Antibody Fv designs against a MarR family regulator

The target was a MarR family transcriptional regulator from Sebaldella termitidis.

Target sequence: MLFINRNRYVMFAIKSLTLQLKRLLDESAANIEKDMTGIQAGIIAYINISSETGEVFQKDIEEEFNIRRSTATGILNSLEKNDMLKRESVSYDKRLKKLVLTEKSNLFCKKIRETLIADEKKLTENLTAEEIEFFLKIIAKMMKNIMY

Starting Fv, with its heavy (HC) and light (LC) chains each numbered sequentially: VH: EVQLQESGPSLVKPSQTLSLTCSVTGDSIARFMLSWIRKFPGNKLEYMGYIVTVFLILYHPSLKSRISITRDTSKNQHYLQLSSVTTEDTATYYCANADGEYWGEGTLVTVSA VL: DIVLTQSPATLSVTPGDSVSLSCRASQSVSTDLHWYQQKSHESPRLLIKYASTRVSGIPSRFSGSGSGTDFTLSINSVETEDFGMYFCQQDFYWPFTFGGGTKLEIK

Folding the sequences together gives this model.
């Protein structure tokens, strides 16, 4: 509020949209698995996709989601306690623990995919394909500006 | 210091899937937006796609139904898959960062019966 | 899709000559236009980014200018190592596109 003026700062608009989207995704996740949050669902989805091409470790979660080690540890411990993932040793280094989804998580991924498709349709309702394409291009450009 | 290197088959049969790997040394691929670019016979360059995050990947519209770009941060590798190839997919394939400052050496892939 | 038209297709010169290479966009790309050099059996090498910014390590004889639809790469006093292909590339609109190239060759 104090920082919003008629110049309409892009960063605050994005933050506002992100907070509303977080609420939507938290509700979507919790409707499938009790007490599941959007961030937990996002991490499970990341492991599901990334495991197709390689092993996933906690440091990958920290880097991809830009979260501190202690935060990642807490989230992963909660997911393991709820039988959503397991930590398994790798043959070439017994200190390393890869993250492996359980069958419960694989089922969750299948169900959440349908919900995310519906959420995406709701989010993009009344937007043209051209508007969506331009928006994604703009997001990529802004990411390039702040990642370097 | 950052180096990119493509690897994969040099010959692929029509209708098969072309799979290429880009190995990166000198920095983490989580910090780069990596892309795949190909050069056809006759010196035509095509920007095939680039990955911003695992949730935001831009694909060339003409390739959208048969292209996949993925990465594995634990191996520091970037991947291209192009399904249902034809002889028109014969090209030298490059991986590069989105800024264009780092390029792999390129790998020639021939699609021939 | 934004078409980048490069001219001339081939430019034959003697070392020491100064040359200009043209790149024209089918619609405005602002200053999001970049220049690459590619020699035989080598990967593309970025020379100029954002129309006019020379990349670190690129000799000062290379310069770029333009905005919108008309762009120029200039090479003052061509050296023998400069012969090869030159491409412009835009990243203003997706899909990103390259020009057809200009071949700089020895006369």
């Amino acid at each position: 509020m104090l920082f919003i003026n008629r110049n309409r700062y892009v960063m605050f608009a994005i933050k506002s949209l992100t907070l509303q989207l977080k609420r939507l995704l938290d509700e979507s996740a919790a409707n499938i698995e009790k007490d599941m949050t959007g961030i937990q669902a996002g991490i499970i989805a990341y492991i599901n996709i990334s495991s197709e091409t390689g092993e996933v470790f906690q440091k990958d979660i920290e880097e991809e989601f830009n979260i501190r080690r202690s935060t990642a540890t807490g989230i992963l411990n909660s997911l393991e306690k709820n039988d959503m993932l397991k930590r398994e040793s790798v043959s070439y280094d017994k200190r390393l623990k890869k993250l492996v989804l359980t069958e419960k998580s694989n089922l969750f991924c299948k169900k959440i995919r349908e919900t995310l498709i519906a959420d995406e349709k709701k989010l993009t309702e009344n937007l043209t394909a051209e508007e969506i394409e331009f928006f994604l291009k703009i997001i990529a450009k802004m990411m390039k500006n702040i990642m370097y | 210091e950052v180096q990119l290197q493509e690897s994969g088959p040099s010959l692929v049969k029509p209708s098969q899937t072309l799979s290429l790997t880009c190995s990166v040394t000198g920095d983490s691929i989580a910090r780069f937006m990596l892309s795949w670019i190909r050069k056809f016979p006759g010196n035509k360059l095509e920007y095939m796609g680039y990955i911003v995050t695992v949730f935001l990947i831009l694909y060339h519209p003409s390739l959208k139904s048969r292209i996949s770009i993925t990465r594995d941060t634990s191996k520091n590798q970037h991947y291209l898959q192009l399904s249902s190839v034809t002889t028109e997919d014969t090209a030298t394939y490059y991986c590069a960062n989105a800024d264009g400052e780092y390029w792999g050496e390129g790998t020639l892939v021939t699609v021939s019966a | 899709d934004i078409v980048l038209t490069q001219s001339p297709a081939t430019l034959s010169v003697t070392p020491g000559d100064s040359v200009s290479l043209s790149c024209r966009a089918s619609q405005s790309v602002s200053t999001d236009l970049h220049w690459y050099q590619q020699k035989s059996h080598e990967s593309p090498r970025l020379l100029i980014k954002y129309a006019s910014t020379r990349v670190s390590g690129i000799p000062s004889r290379f310069s770029g200018s333009g905005s919108g639809t008309d762009f120029t790469l200039s090479i003052n006093s061509v050296e023998t190592e400069d012969f090869g292909m030159y491409f412009c590339q835009q990243d203003f609109y997706w899909p990103f596109t390259f020009g057809g190239g200009t071949k700089l060759e020895i006369k």

Every binding outcome here was computed from a predicted structure, and nothing was measured.

1. The first design changed HC leucine 56 to glycine in CDR-H2. The starting Fv could not be placed reliably on the target, so the leucine had no assignable partners. The substitution was predicted to weaken binding. The variant's placement was also uncertain, leaving no structural explanation, and the starting Fv remained the current lead.

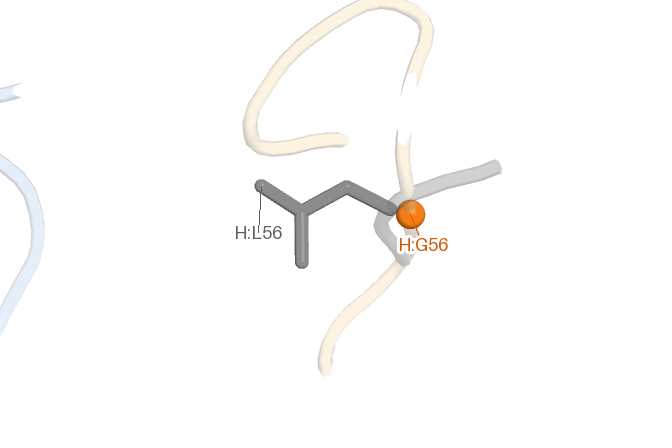
HC leucine 56 to glycine, with the old binder overlaid on the new pose (old side chain gray, new orange; target residues, blue in close-ups, are too distant to appear). Throughout, dashed lines are the polar contacts of just the one model drawn; only those that persist from model to model count as bonds in the text.

2. HC leucine 58, in the same loop and likewise without defined contacts, was changed to phenylalanine. The predicted effect on binding was favorable, and the substitution was kept. The Fv now docked convincingly, with the ring against target Leu136, Lys137 and Ala140. A broader hydrophobic face probably covered this stretch of helix better.

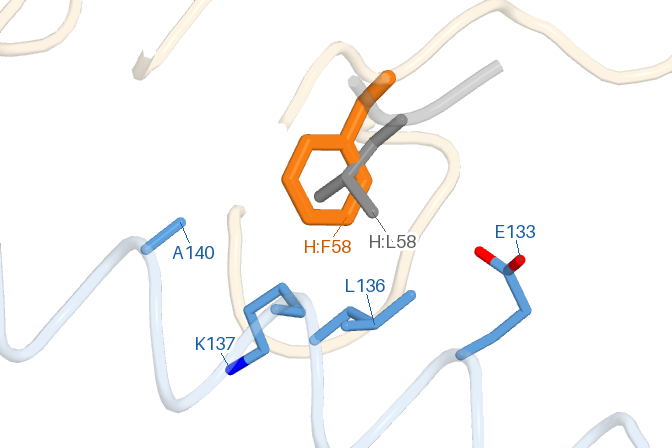
HC leucine 58 to phenylalanine, beside target Glu133, Leu136, Lys137 and Ala140.

3. Next came LC phenylalanine 92 to proline in CDR-L3, where the old residue made a backbone hydrogen bond with target Lys137. I'd call this one a predicted loss, and it was dropped. The complex no longer had a well-defined arrangement. Proline lacks an amide hydrogen and restricts the backbone, so it may have disturbed that bond as well as removing the ring.

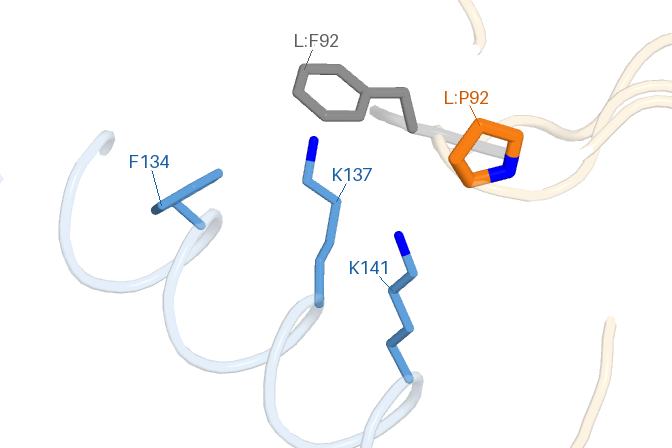
LC phenylalanine 92 to proline, with target Phe134, Lys137 and Lys141.

4. HC leucine 34, a CDR-H1 residue with no consistent target contact, became isoleucine. With it in place, the modelled binder appeared to outbind the current lead, and replaced it. The isoleucine also stayed off the target, but HC Ala30 and HC Asp99 now rested against target Tyr148. The branched side chain may have acted indirectly, by adjusting the loops around it.

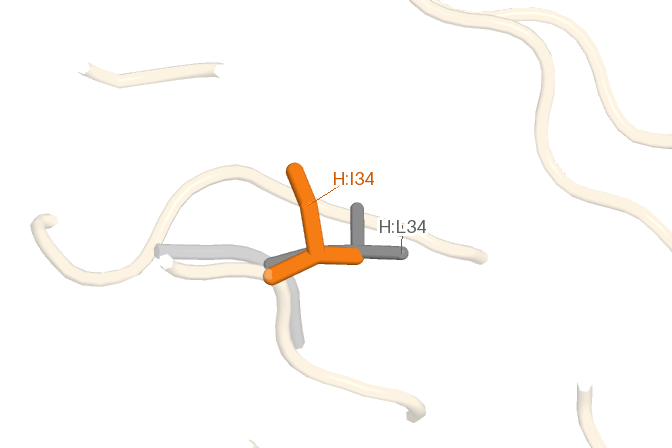
HC leucine 34 to isoleucine, with no target residue near enough to draw.

5. This design combined HC phenylalanine 32 to leucine with LC aspartate 91 to threonine. The CDR-H1 phenylalanine had grazed target Glu63 and Met147, and the CDR-L3 aspartate target Lys137 and Lys144. Predicted affinity stood about level with the current lead, so neither was kept. The leucine made no lasting contact, and the threonine only brushed Lys137. HC Tyr79 gained packing on target Thr53, perhaps offsetting the separation of HC Ala30 from target Tyr148 and HC Leu56 from target Ala140.

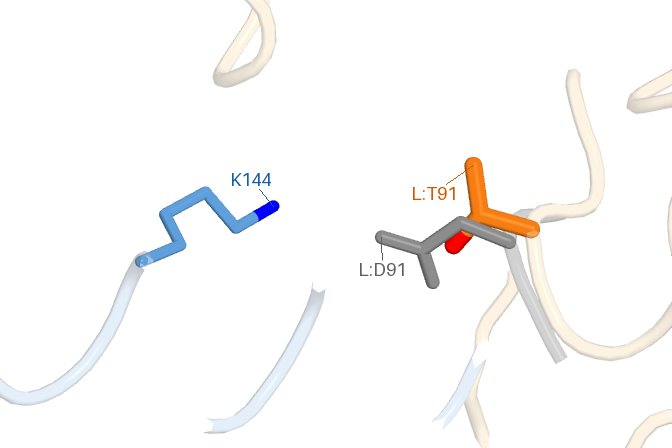
LC aspartate 91 to threonine, near target Lys144.

6. HC phenylalanine 32, still just reaching target Glu63 and Met147, was changed to arginine. Against the current lead, computed binding was stronger, and the arginine was carried forward. It only skimmed Glu63, though its charge may have suited that acidic patch. Elsewhere, HC Phe55 settled onto target Ala45 and Ile49, HC Tyr79 met target Thr53, and HC Asp72 no longer crowded the like-charged target Asp60. These shifts apparently outweighed losing the HC Ala30 contact with target Tyr148 and the HC Thr73 hydrogen bond to Glu63.

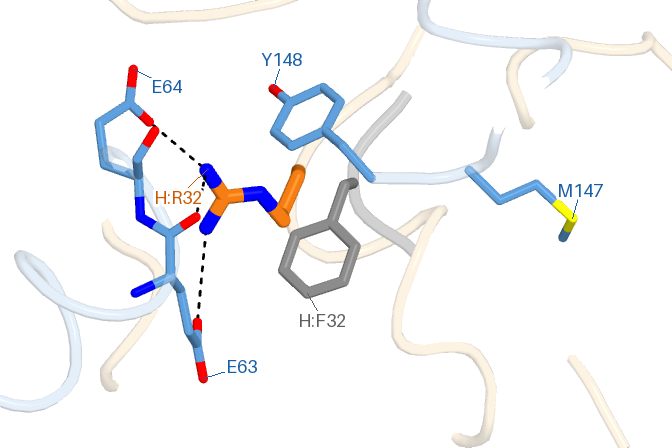
HC phenylalanine 32 to arginine, with target Glu63, Glu64, Met147 and Tyr148.

7. HC phenylalanine 58 to histidine was paired with LC tyrosine 93 to arginine. The phenylalanine had covered target Leu136, Lys137 and Ala140, while the CDR-L3 tyrosine lay against target Phe134. Together the substitutions were predicted to make binding much weaker, and both were discarded. No reliable docking remained. Making two packing residues more polar probably undermined the interface, though their shares could not be separated.

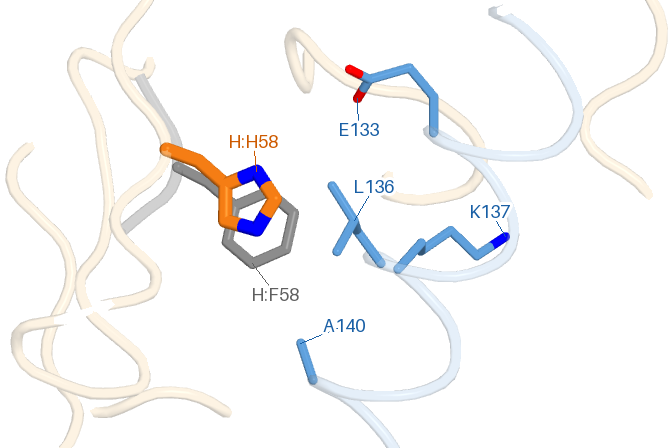
HC phenylalanine 58 to histidine, beside target Glu133, Leu136, Lys137 and Ala140.

8. HC phenylalanine 55, which reached from CDR-H2 to target Ala45, Tyr46 and Ile49, became valine. The modelled effect was strongly unfavorable, and the phenylalanine stayed. Valine held no stable contact, probably being too short to reach this hydrophobic patch. HC Tyr79 also left target Thr53, and HC Ala98 left target Lys144.

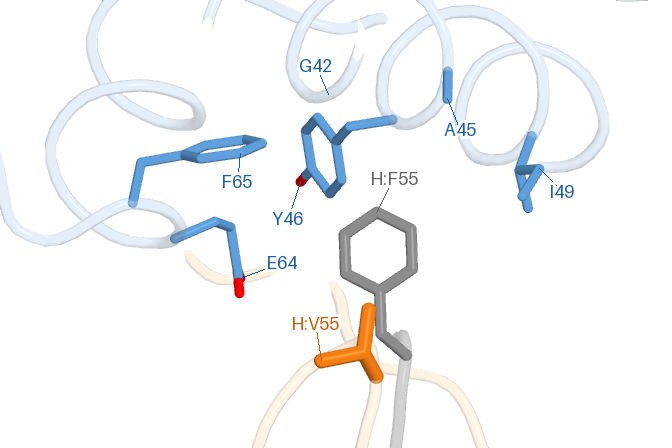
HC phenylalanine 55 to valine, with target residues including Ala45, Tyr46 and Ile49.

9. One substitution fell in each LC CDR: LC aspartate 32 to arginine, LC tyrosine 50 to asparagine and LC phenylalanine 92 to isoleucine. Target Lys141 had formed a salt bridge with the aspartate and leaned on the tyrosine. The phenylalanine had touched target Phe134 and made its backbone bond with Lys137. I'd call the trio a heavy predicted loss, and none was retained. Arginine put a positive charge beside Lys141, asparagine disengaged, and isoleucine merely brushed Lys137 and Lys141. Repulsion and lost packing plausibly outweighed a new salt bridge from HC Asp99 to target Lys144.

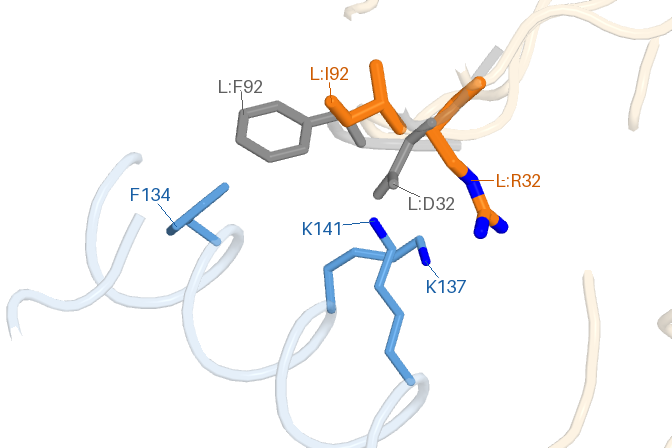
LC phenylalanine 92 to isoleucine and LC aspartate 32 to arginine, with target Phe134, Lys137 and Lys141.

10. HC methionine 33 to threonine, in CDR-H1, accompanied HC phenylalanine 55 to methionine. The former had rested on target Lys144, the latter on target Ala45, Tyr46 and Ile49. With both in place, the binder was predicted to fall far short of the current lead, which stood. Threonine still touched Lys144, but the new methionine failed to hold its patch. HC Ile29 lost target Met147, and HC Tyr79 lost target Thr53. The resemblance to design 8 suggested that the ring mattered, although threonine may have contributed.

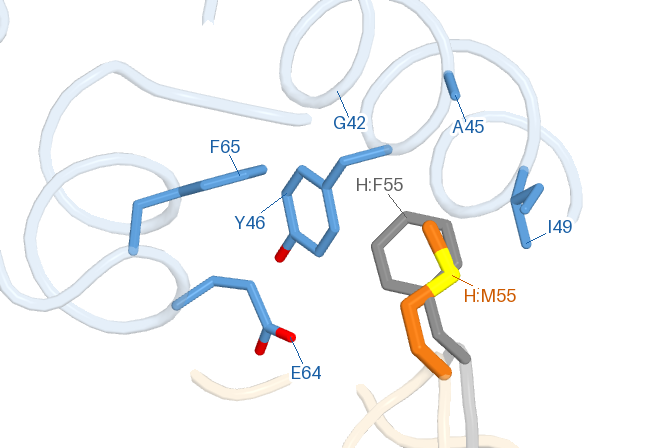
HC phenylalanine 55 to methionine, with target residues including Ala45, Tyr46 and Ile49.

11. LC phenylalanine 96, lying against target Lys137 from CDR-L3, was changed to aspartate. Computed affinity was roughly level with the current lead, and the design was set aside. Aspartate formed a salt bridge with Lys137, HC Tyr50 hydrogen-bonded to the same lysine, and LC Asp91 gained a backbone bond with target Lys141. However, HC Leu56 left target Ala140 and LC Phe92 lost its backbone bond, so gains and losses may have cancelled.

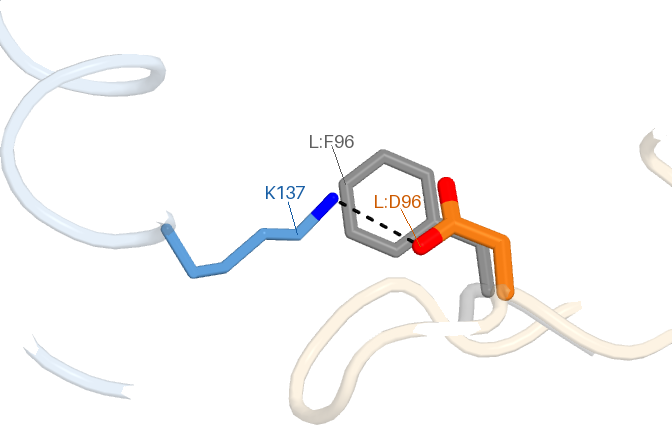
LC phenylalanine 96 to aspartate, beside target Lys137.

12. This design combined LC serine 30 to glycine, LC aspartate 91 to glycine and LC phenylalanine 96 to aspartate. The CDR-L1 serine had no regular partner, the aspartate grazed target Lys137 and Lys144, and the phenylalanine lay on Lys137. Predicted binding was stronger than the current lead's, and all three were adopted. LC Gly30 stayed clear of the target. Lys137 gained a salt bridge with LC Asp96 and a backbone hydrogen bond with LC Gly91, losing the one with LC Phe92. Since LC Asp96 alone had been neutral, at least one glycine seemed necessary, perhaps because removing LC Asp91 avoided two neighboring acids.

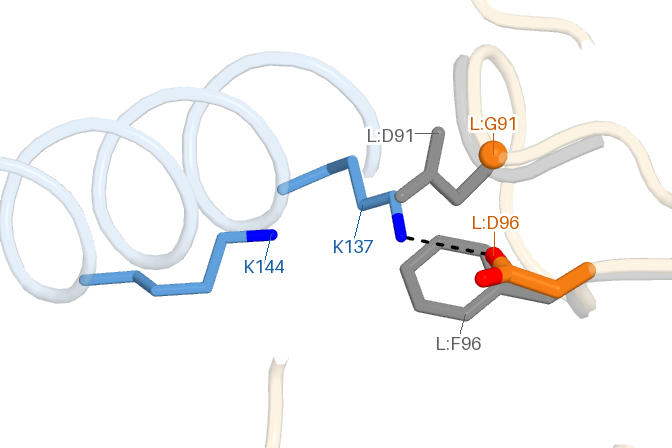
LC aspartate 91 to glycine and LC phenylalanine 96 to aspartate, with target Lys137 and Lys144.

13. HC serine 28 to glycine came with HC tyrosine 50 to tryptophan. The CDR-H1 serine had no persistent contact, while the CDR-H2 tyrosine sat against target Ala140. Adding the pair was predicted to tighten binding, and both were kept. Glycine remained unengaged, tryptophan spanned target Lys137 and Ala140, and HC Met33 reached target Met143. The larger ring plausibly filled the interface better, but neither substitution was tested alone.

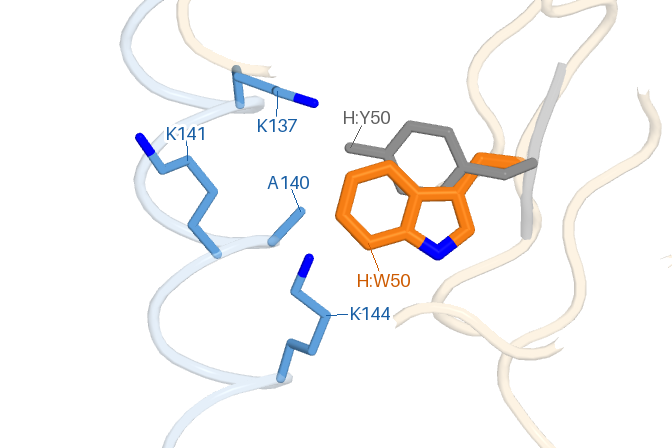
HC tyrosine 50 to tryptophan, with target Lys137, Ala140, Lys141 and Lys144.

14. HC phenylalanine 58, by now covering target Glu133, Leu136, Lys137 and Ala140, was changed to aspartate. The computed effect was severely unfavorable, and the substitution was rejected. The carboxylate sat close to Glu133, probably trading hydrophobic packing for repulsion. HC Arg31 also lost its salt bridge to target Glu63, and HC Trp50 came away from Lys137.

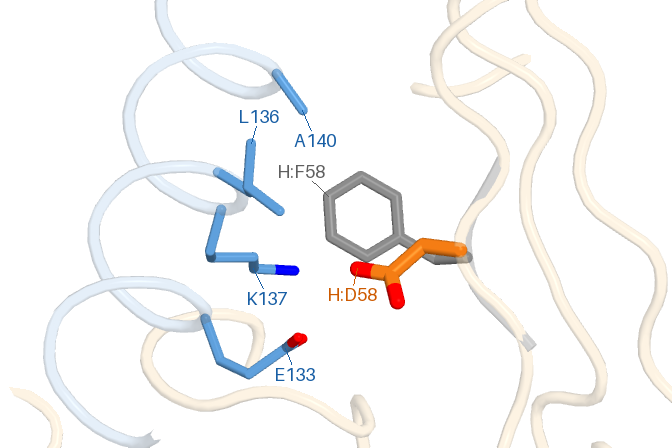
HC phenylalanine 58 to aspartate, beside target Glu133, Leu136, Lys137 and Ala140.

Design 13 was the best overall, with a confidently modelled interface and far better predicted binding than the start: VH: EVQLQESGPSLVKPSQTLSLTCSVTGDGIARRMISWIRKFPGNKLEYMGWIVTVFLIFYHPSLKSRISITRDTSKNQHYLQLSSVTTEDTATYYCANADGEYWGEGTLVTVSA VL: DIVLTQSPATLSVTPGDSVSLSCRASQSVGTDLHWYQQKSHESPRLLIKYASTRVSGIPSRFSGSGSGTDFTLSINSVETEDFGMYFCQQGFYWPDTFGGGTKLEIK

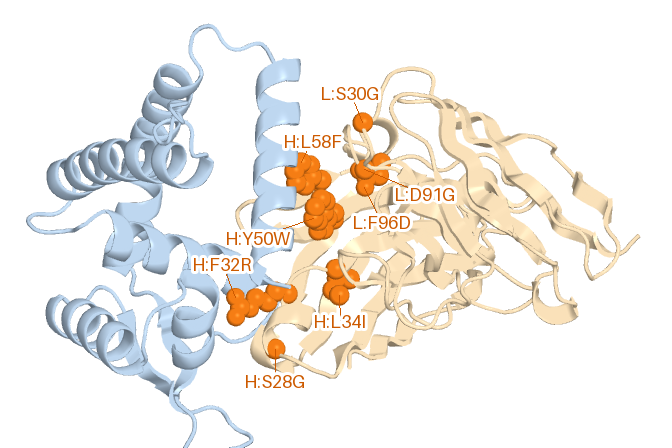
The final complex, with the target pale blue, the binder pale orange and side chains that differ from the start as orange spheres.

The predictions favored aromatic rings on two helical surfaces of the target: HC Phe58 and HC Trp50 around Lys137 and Ala140, and HC Phe55 on Ala45, Tyr46 and Ile49. LC Phe92 and LC Tyr93 added packing on target Phe134. Acidic LC Asp32 and LC Asp96 paired with target Lys141 and Lys137, although the gain with LC Asp96 came only alongside LC Gly30 and LC Gly91. HC Arg32 and HC Ile34 were favored despite little or no direct contact. The models argued against smaller or more polar side chains at HC 55 and HC 58, especially an acid near target Glu133, against proline at LC 92 and, more tentatively, against a positive charge facing target Lys141.